User: The target is the putative Se/S carrier protein-like domain-containing protein from Carboxydothermus.

Target sequence: MRELVFLTFPSIHHLLQLEDILKEKSFKFQMIPLPREIRSDCGTCLLIEKEATENILTLAQKQGIPVEGVYPVTDEKKIRFYQKLFSLM

Starting nanobody, numbered sequentially along the chain: QVQLVESGGGLVQAGDSLRLSCAASGRKTLRIPSGWFRQALGKEREFVAVIIYFNGNTYYTDSVKGRFTISRDNAKNTVYLQMNSLKPEDTAVYYCARSEYYDKYRYYEPEEYNYWGQGTQVTVSS

Folding the sequences together gives this model.
């Protein structure tokens, strides 16, 4: 079972900056609506693999892209839903 | 399981320094926030300091700013709290804490931390 993480950002512009880098470097991700249980100024977040999280955070830091929050997907009722969304790449 | 073990506590006089260490062992987990909380007798556990692993940012409660410094040694998987100019008010059991979870609005709340040490006593006499 693939473990997933939400990344949140101060704005959509920051999310899109990181998305461009992830595409260029062939990281797997999905842009999704912010889950209701997470508070953020941006209503969109990135869904990524847990195994890739440290690498992606390092890339964001190197490019000066702020990350607001990091949230492992742990809600058992929603794990399957997010895994399906992630596989639709 | 992750185990956190604090060391370095003790009895000192006001104005002295101590360095606390928190060594982590066991299963590898995401290393996002690592921090220190303290609990004085008859009080609730309160935030002291945190270091955010991926960007190196540090945050402190107001009463310790300028006196305490949090740092890390990634090779040893260890976080430190250097406590200078200690005051009797700093007397407490100090707990290290760690989480795989980071919320920039809630990092000072104990409920946001998954892993805790057993604590080390720091006593500062006048």
């Amino acid at each position: 079972m693939r473990e997933l993480v939400f990344l949140t950002f101060p704005s959509i512009h920051h999310l899109l900056q990181l998305e461009d880098i992830l595409k260029e470097k062939s990281f797997k991700f999905q842009m999704i609506p912010l889950p209701r249980e997470i508070r953020s100024d941006c209503g969109t977040c990135l869904l990524i693999e847990k195994e890739a999280t440290e690498n992606i955070l390092t890339l964001a830091q190197k490019q000066g892209i702020p990350v607001e929050g990091v949230y492992p997907v742990t809600d058992e009722k929603k794990i399957r839903f997010y895994q399906k969304l992630f596989s639709l790449m | 399981q992750v185990q956190l073990v604090e060391s370095g506590g003790g009895l000192v006089q006001a104005g002295d320094s101590l360095r606390l260490s928190c060594a982590a062992s066991g299963r590898k987990t995401l290393r996002i926030p690592s921090g220190w909380f303290r609990q004085a007798l008859g009080k609730e556990r309160e935030f002291v300091a945190v270091i955010i692993y991926f960007n190196g940012n540090t945050y402190y409660t107001d009463s310790v700013k300028g006196r305490f410094t949090i740092s890390r040694d990634n090779a040893k998987n260890t976080v430190y709290l250097q406590m200078n100019s200690l005051k009797p008010e700093d007397t407490a059991v100090y707990y290290c804490a760690r989480s795989e979870y980071y919320d920039k609005y809630r990092y000072y709340e104990p409920e946001e931390y998954n892993y805790w040490g057993q604590g080390t006593q720091v006593t500062v006499s006048s």

Model: All structures here are computed models of target and binder together, and the binding outcomes are predictions drawn from them, not measurements.

User: The first trial changes the binder by Y53H/D103E/Y105V. In CDR2, Y53 grazes the target's E54. In CDR3, D103 hydrogen-bonds to the target's Y71, and Y105 brushes its R39, D41 and E68. Is this an upgrade for predicted binding?

Model: No, it's a large predicted downgrade, with no reliable binding position. Glutamate keeps the charge at 103 but may be too long, though any of the three changes could be responsible.

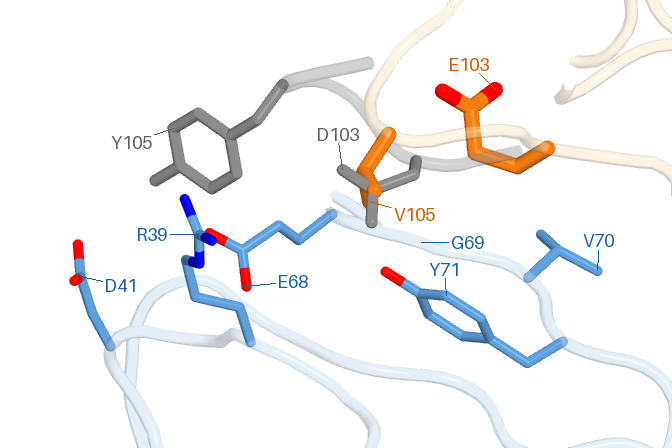
Y105V and D103E overlaid on the earlier pose near target R39, D41, E68 and Y71, with old side chains gray, new ones orange and target residues blue. The close-ups each come from a single predicted structure, whose polar contacts are dashed; the text counts only contacts that most of the models share.

User: Evaluate the effect of L30Y/F54Y on predicted affinity. L30, in CDR1, rests against the target's K50 and T53, and F54, in CDR2, against its L57 and V70.

Model: Predicted affinity decreases sharply, and the binder finds no dependable placement. A bulkier ring at 30 or a hydroxyl beside the target's nonpolar side chains could interfere.

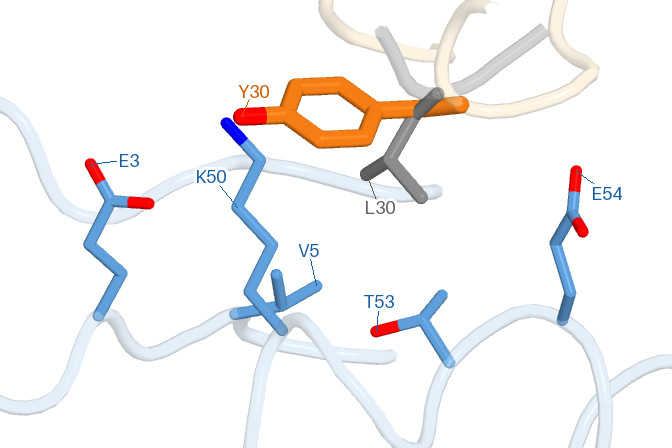
L30Y overlaid on the earlier pose near target K50, T53 and E54.

User: Is L30I/F54L/Y102T predicted to bring about stronger binding? Besides those L30 and F54 contacts, it involves Y102, which lies against the target's E68 and shares a backbone hydrogen bond with its V70.

Model: No, predicted binding weakens greatly, leaving the complex uncertain. Removing two aromatic rings may cost too much contact surface, although the changes aren't separated.

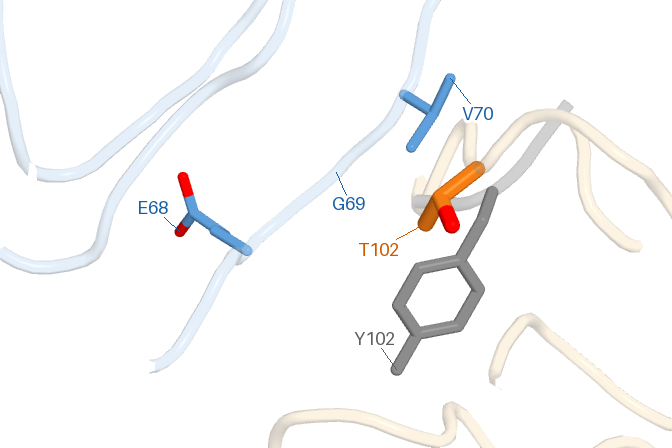
Y102T near target E68, G69 and V70.

User: Would I32F be a step backward? This CDR1 isoleucine touches the target's V70.

Model: Yes, predicted binding worsens. F32 still touches V70, while binder F54 gains target V67 and binder K104 pairs with target D41. However, L30 loses K50 and T53, and D103 loses its hydrogen bond. The larger ring probably shifts its neighbors.

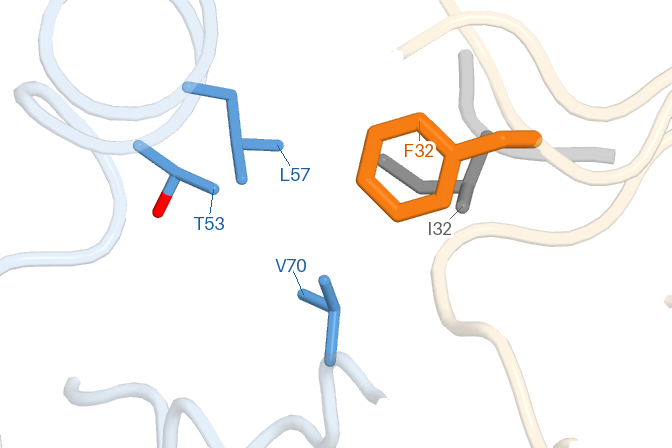
I32F near target T53, L57 and V70.

User: Any predicted binding benefit from F54K/D103Y? F54 covers the target's L57 and V70, and D103 bonds to its Y71.

Model: None. It's a major predicted liability, with no convincing complex. Lysine would bring charge onto a hydrophobic patch, and tyrosine might crowd Y71.

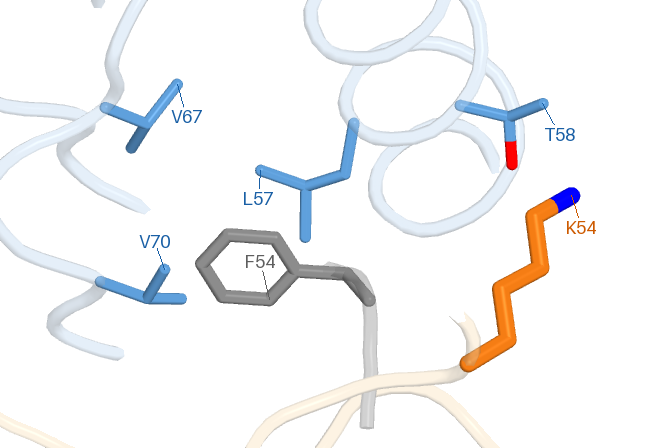
F54K overlaid on the earlier pose near target L57, V67 and V70.

User: Is Y105W an upgrade over the best design so far, still the starting nanobody? Y105 only skims the target's R39, D41 and E68.

Model: Yes, it's a predicted upgrade, and it is carried forward. W105 settles against the target's R39, S40 and E68, and binder K104 gains a salt bridge to D41. The broader ring probably turns glancing contact into real packing.

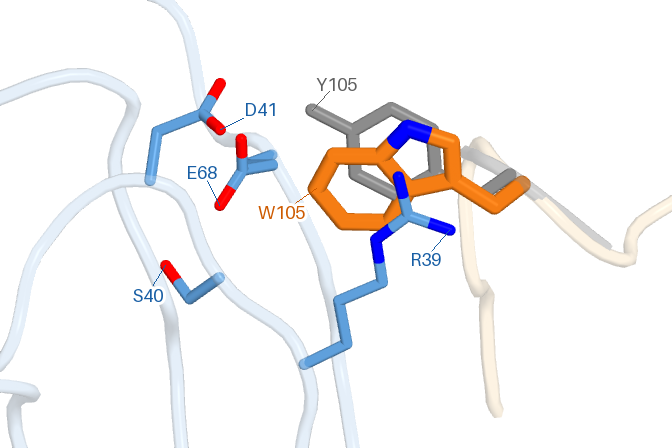
Y105W near target R39, S40, D41 and E68.

User: Evaluate the effect of E100M/W105Y on predicted affinity. E100, in CDR3, forms a salt bridge with the target's K50, and W105 has the contacts just described.

Model: Predicted affinity increases, so both changes are kept. M100 leans on K50, plausibly along its hydrocarbon stem, while Y105 retains R39. Binder I32 gains target L57 and binder Y53 hydrogen-bonds to target T58, though F54 loses V70 and Y102 loses E68. Only E100M now differs from the start, so that salt bridge appears replaceable.

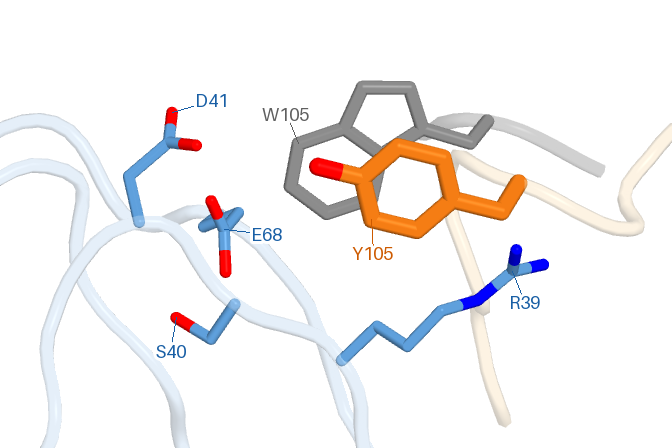
W105Y near target R39, S40, D41 and E68.

User: Is M100E/Y101R predicted to bring about stronger binding? M100 touches the target's K50, while Y101 hydrogen-bonds to K50 and lies against its V70, Y71 and P72.

Model: Yes, much stronger binding is predicted, making this the best design so far. E100 restores the salt bridge, and R101 lies along Y71 and P72. Binder L30 and F54 regain K50 and V70, and binder R31 makes a backbone hydrogen bond to target E54, while the new I32 and Y53 contacts disappear.

Y101R is now the sole difference from the start, so it accounts for the net gain. Arginine may suit the face of the Y71 ring, but the contacts don't fully explain so large an effect.

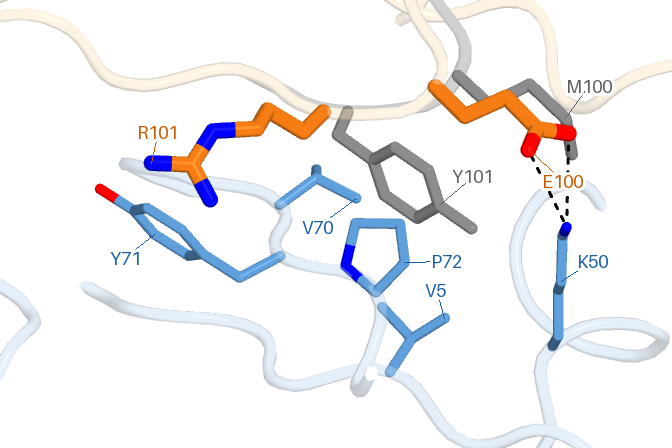
Y101R and M100E near target K50, V70, Y71 and P72.

User: Would T29K/F54T be a step backward? T29, in CDR1, grazes the target's E54, and F54 now covers its L57, V67 and V70.

Model: Yes, predicted binding worsens drastically, with no clear docking position. Threonine is probably too small to span that patch, though T29K may contribute.

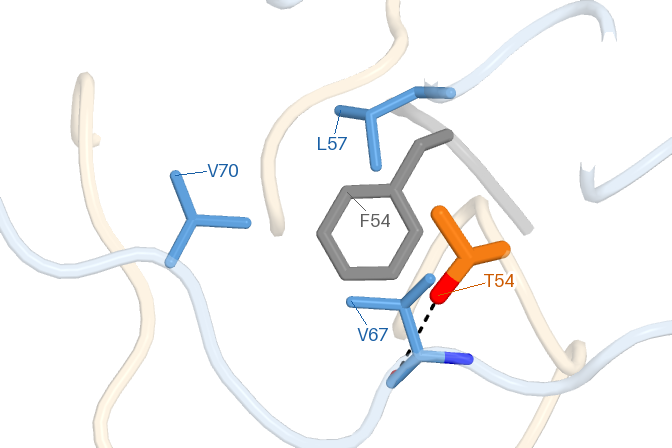
F54T near target L57, V67 and V70.

User: Any predicted binding benefit from F54Y/N55H? F54 sits on that same patch, and its neighbor N55 just reaches the target's Q61.

Model: None. It's a predicted liability. Y54 keeps all three contacts and adds a hydrogen bond to the target's V67 backbone, while H55 skims Q61 and V67. Burying a hydroxyl may cost more than that bond returns, or histidine may be responsible; the contacts don't settle it.

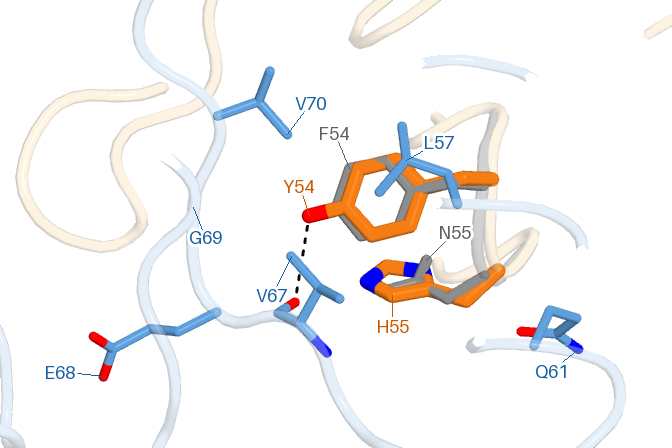
F54Y and N55H near target L57, Q61, V67 and V70.

User: Is Y102L/D103F/Y105H an upgrade? Y102 meets the target's E68 and V70, D103 bonds to its Y71, and Y105 rests on its R39.

Model: No, it's a steep predicted downgrade, and no trustworthy arrangement emerges. Phenylalanine cannot replace the aspartate's hydrogen bond, and three nearby changes could reshape CDR3.

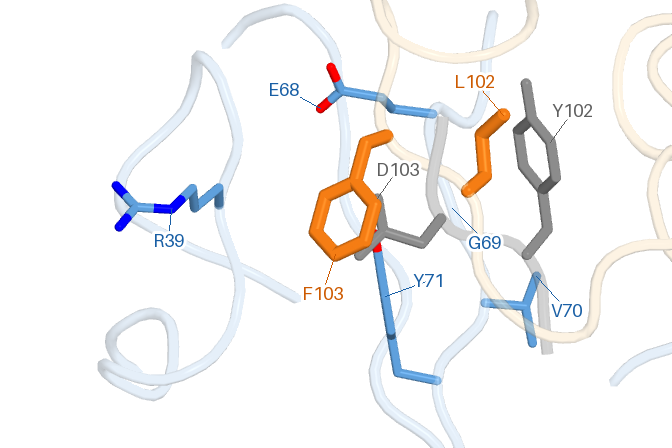
Y102L and D103F near target R39, E68, V70 and Y71.

User: Evaluate the effect of Y102V/D103Q/Y105N on predicted affinity. It replaces the same three residues, facing the target's E68, V70, Y71 and R39.

Model: Predicted affinity decreases greatly, and the binder's position is unresolved. Glutamine can still hydrogen-bond, but the loop loses two rings and a charge, any of which could matter.

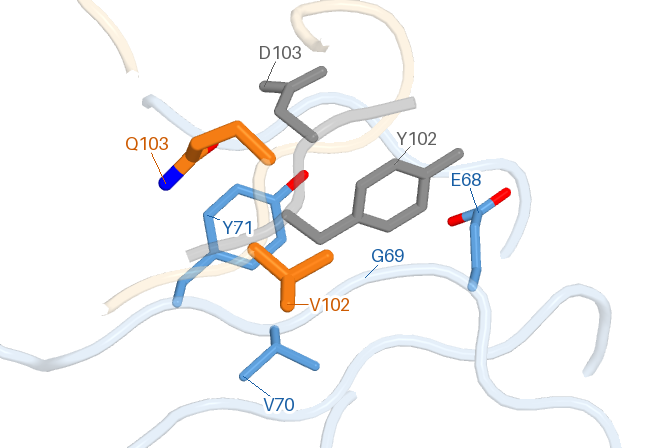
Y102V and D103Q overlaid on the earlier pose near target E68, V70 and Y71.

User: Is F54Q/Y102K predicted to bring about stronger binding? F54 covers the target's hydrophobic patch, and Y102 touches its E68 and bonds to its V70 backbone.

Model: No, predicted binding weakens severely, without a credible bound structure. Lysine could in principle pair with E68, but exchanging both rings for flexible polar chains likely sacrifices packing.

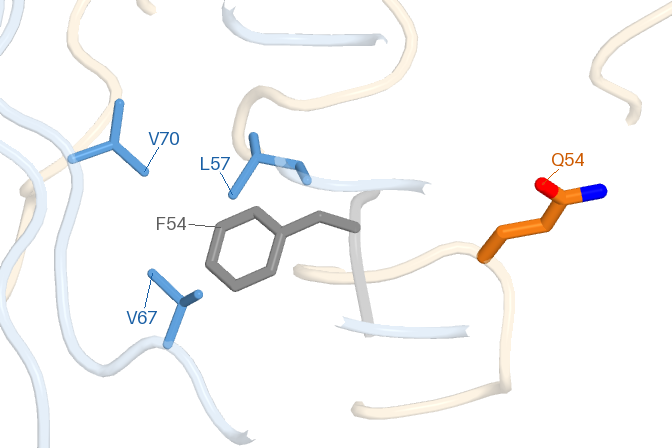
F54Q overlaid on the earlier pose near target L57, V67 and V70.

User: Would L30T/K104M be a step backward? L30 contacts the target's K50, T53 and E54, and K104 forms salt bridges with its D41 and E68.

Model: Yes, predicted binding worsens greatly, and the model cannot place the binder reliably. Methionine cannot form those salt bridges, and threonine offers the target's helix less surface. Either could explain it.

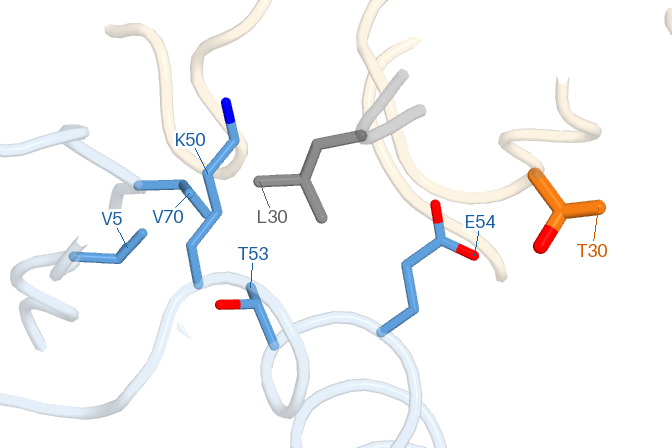
L30T overlaid on the earlier pose near target K50, T53 and E54.

User: Any predicted binding benefit from D103N/Y105G? D103 bonds to the target's Y71, and Y105 leans on its R39.

Model: None. It's a serious predicted liability, with the docking left in doubt. Asparagine keeps aspartate's shape without its charge, while glycine removes a ring and may loosen the loop.

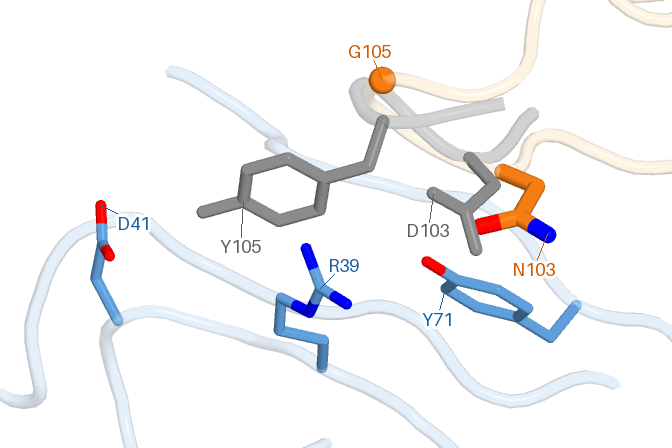
D103N and Y105G overlaid on the earlier pose near target R39, D41 and Y71.

User: Is K104Y an upgrade? K104 lies against the target's E68 and pairs with both it and D41.

Model: No, this single change is a large predicted downgrade, giving no dependable complex. The two acidic residues probably need a positive partner, which also fits the result with K104M.

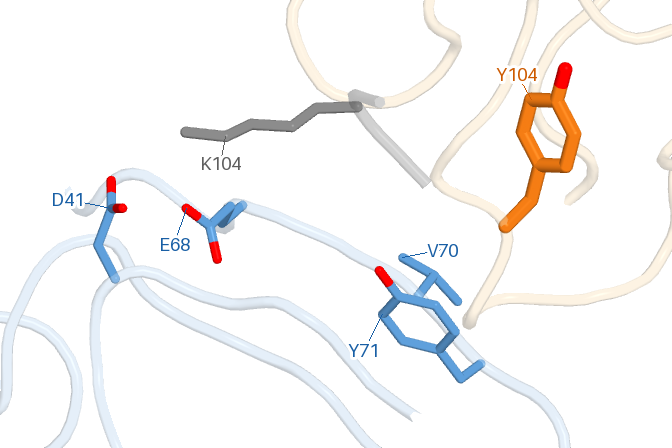
K104Y overlaid on the earlier pose near target D41, E68 and Y71.

User: Evaluate the effect of D103V on predicted affinity. D103 both touches and hydrogen-bonds to the target's Y71.

Model: Predicted affinity decreases sharply, with no settled binding position. Here the change at 103 is isolated. Since variants carrying E, Y, F, Q or N there also fare badly, aspartate's short reach and charge may matter together, perhaps in shaping the loop.

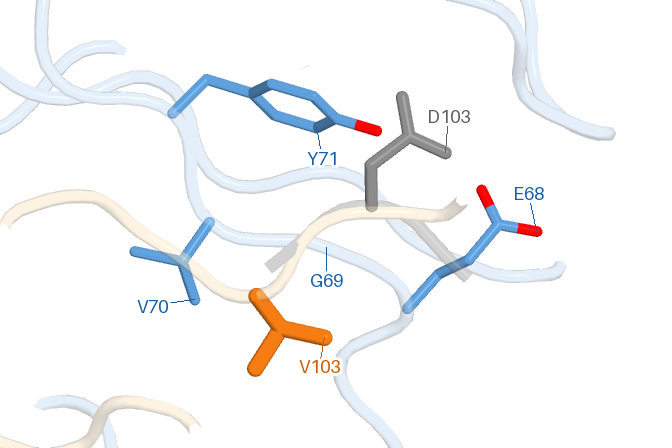
D103V overlaid on the earlier pose near target E68, V70 and Y71.

User: Is P33A/F54W/E111S predicted to bring about stronger binding? P33 in CDR1 and E111 in CDR3 have no lasting target contact, while F54 covers the target's L57, V67 and V70.

Model: Yes, stronger binding is predicted, and all three changes are kept. W54 holds the same contacts, A33 and S111 make no steady ones, and Y102 loses E68. Tryptophan may cover the patch more fully, but indirect effects from the other two changes could contribute.

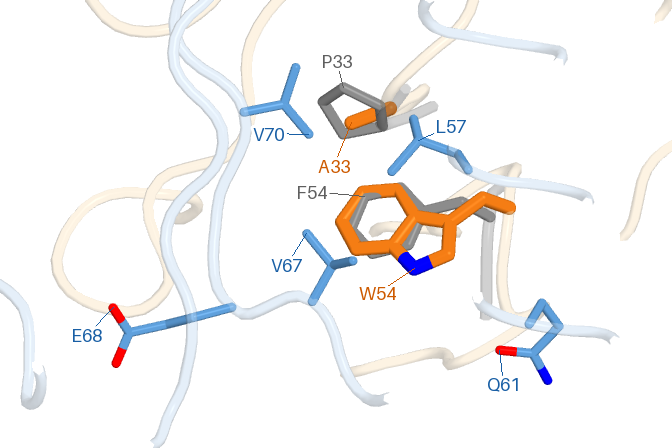
F54W and P33A, shown with target L57, Q61, V67 and V70.

User: Would Y102W be a step backward? Y102 now holds only its backbone hydrogen bond with the target's V70.

Model: No, the prediction is more like standing still, so Y102 stays. W102 keeps that bond, which needs no particular side chain. D103 loses its hydrogen bond to Y71 without evident cost, suggesting that this bond alone doesn't explain the preference for aspartate.

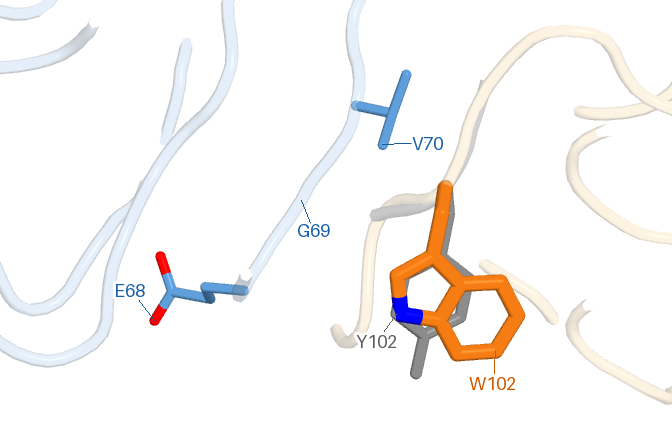
Y102W near target E68, G69 and V70.

User: Which design is best overall?

Model: The one carrying P33A/F54W/Y101R/E111S relative to the start. It is predicted to bind far better than the starting nanobody, with a confidently modeled interface.

Its sequence: QVQLVESGGGLVQAGDSLRLSCAASGRKTLRIASGWFRQALGKEREFVAVIIYWNGNTYYTDSVKGRFTISRDNAKNTVYLQMNSLKPEDTAVYYCARSERYDKYRYYEPSEYNYWGQGTQVTVSS

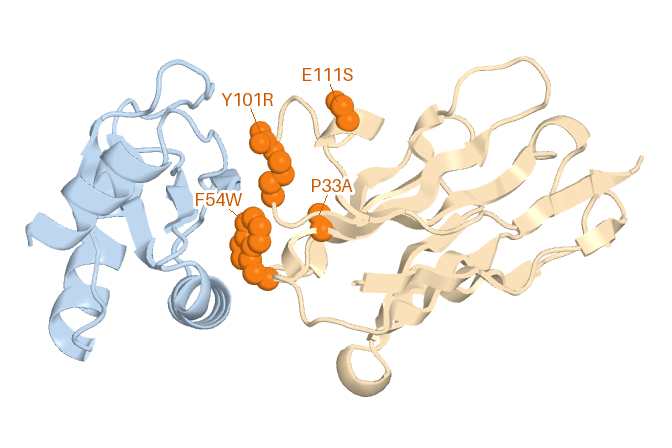
The whole final complex, with the target pale blue, the binder pale orange and side chains that differ from the start as orange spheres.

User: What does this target want from a binder?

Model: The predictions favor a CDR3 fitted along the target strand from E68 to P72. On the binder, that means arginine at 101 against Y71, a backbone hydrogen bond from 102 to V70, aspartate at 103, and lysine at 104 between the target's D41 and E68. Position 102 accepts tyrosine or tryptophan, as does 105 beside the target's R39. Position 100 can meet the target's K50 with glutamate or methionine, though the best design uses glutamate.

The target's hydrophobic L57, V67 and V70 appear to suit phenylalanine or tryptophan at binder position 54. In CDR1, the predictions favor keeping L30 against the target's helix and I32 against its V70.

The clearest changes to avoid, each predicted to hurt alone, are I32F, D103V and K104Y. Replacing L30, putting smaller or polar residues at 54, and removing the rings at 102 or 105 also look unfavorable, but that evidence comes only from combined changes.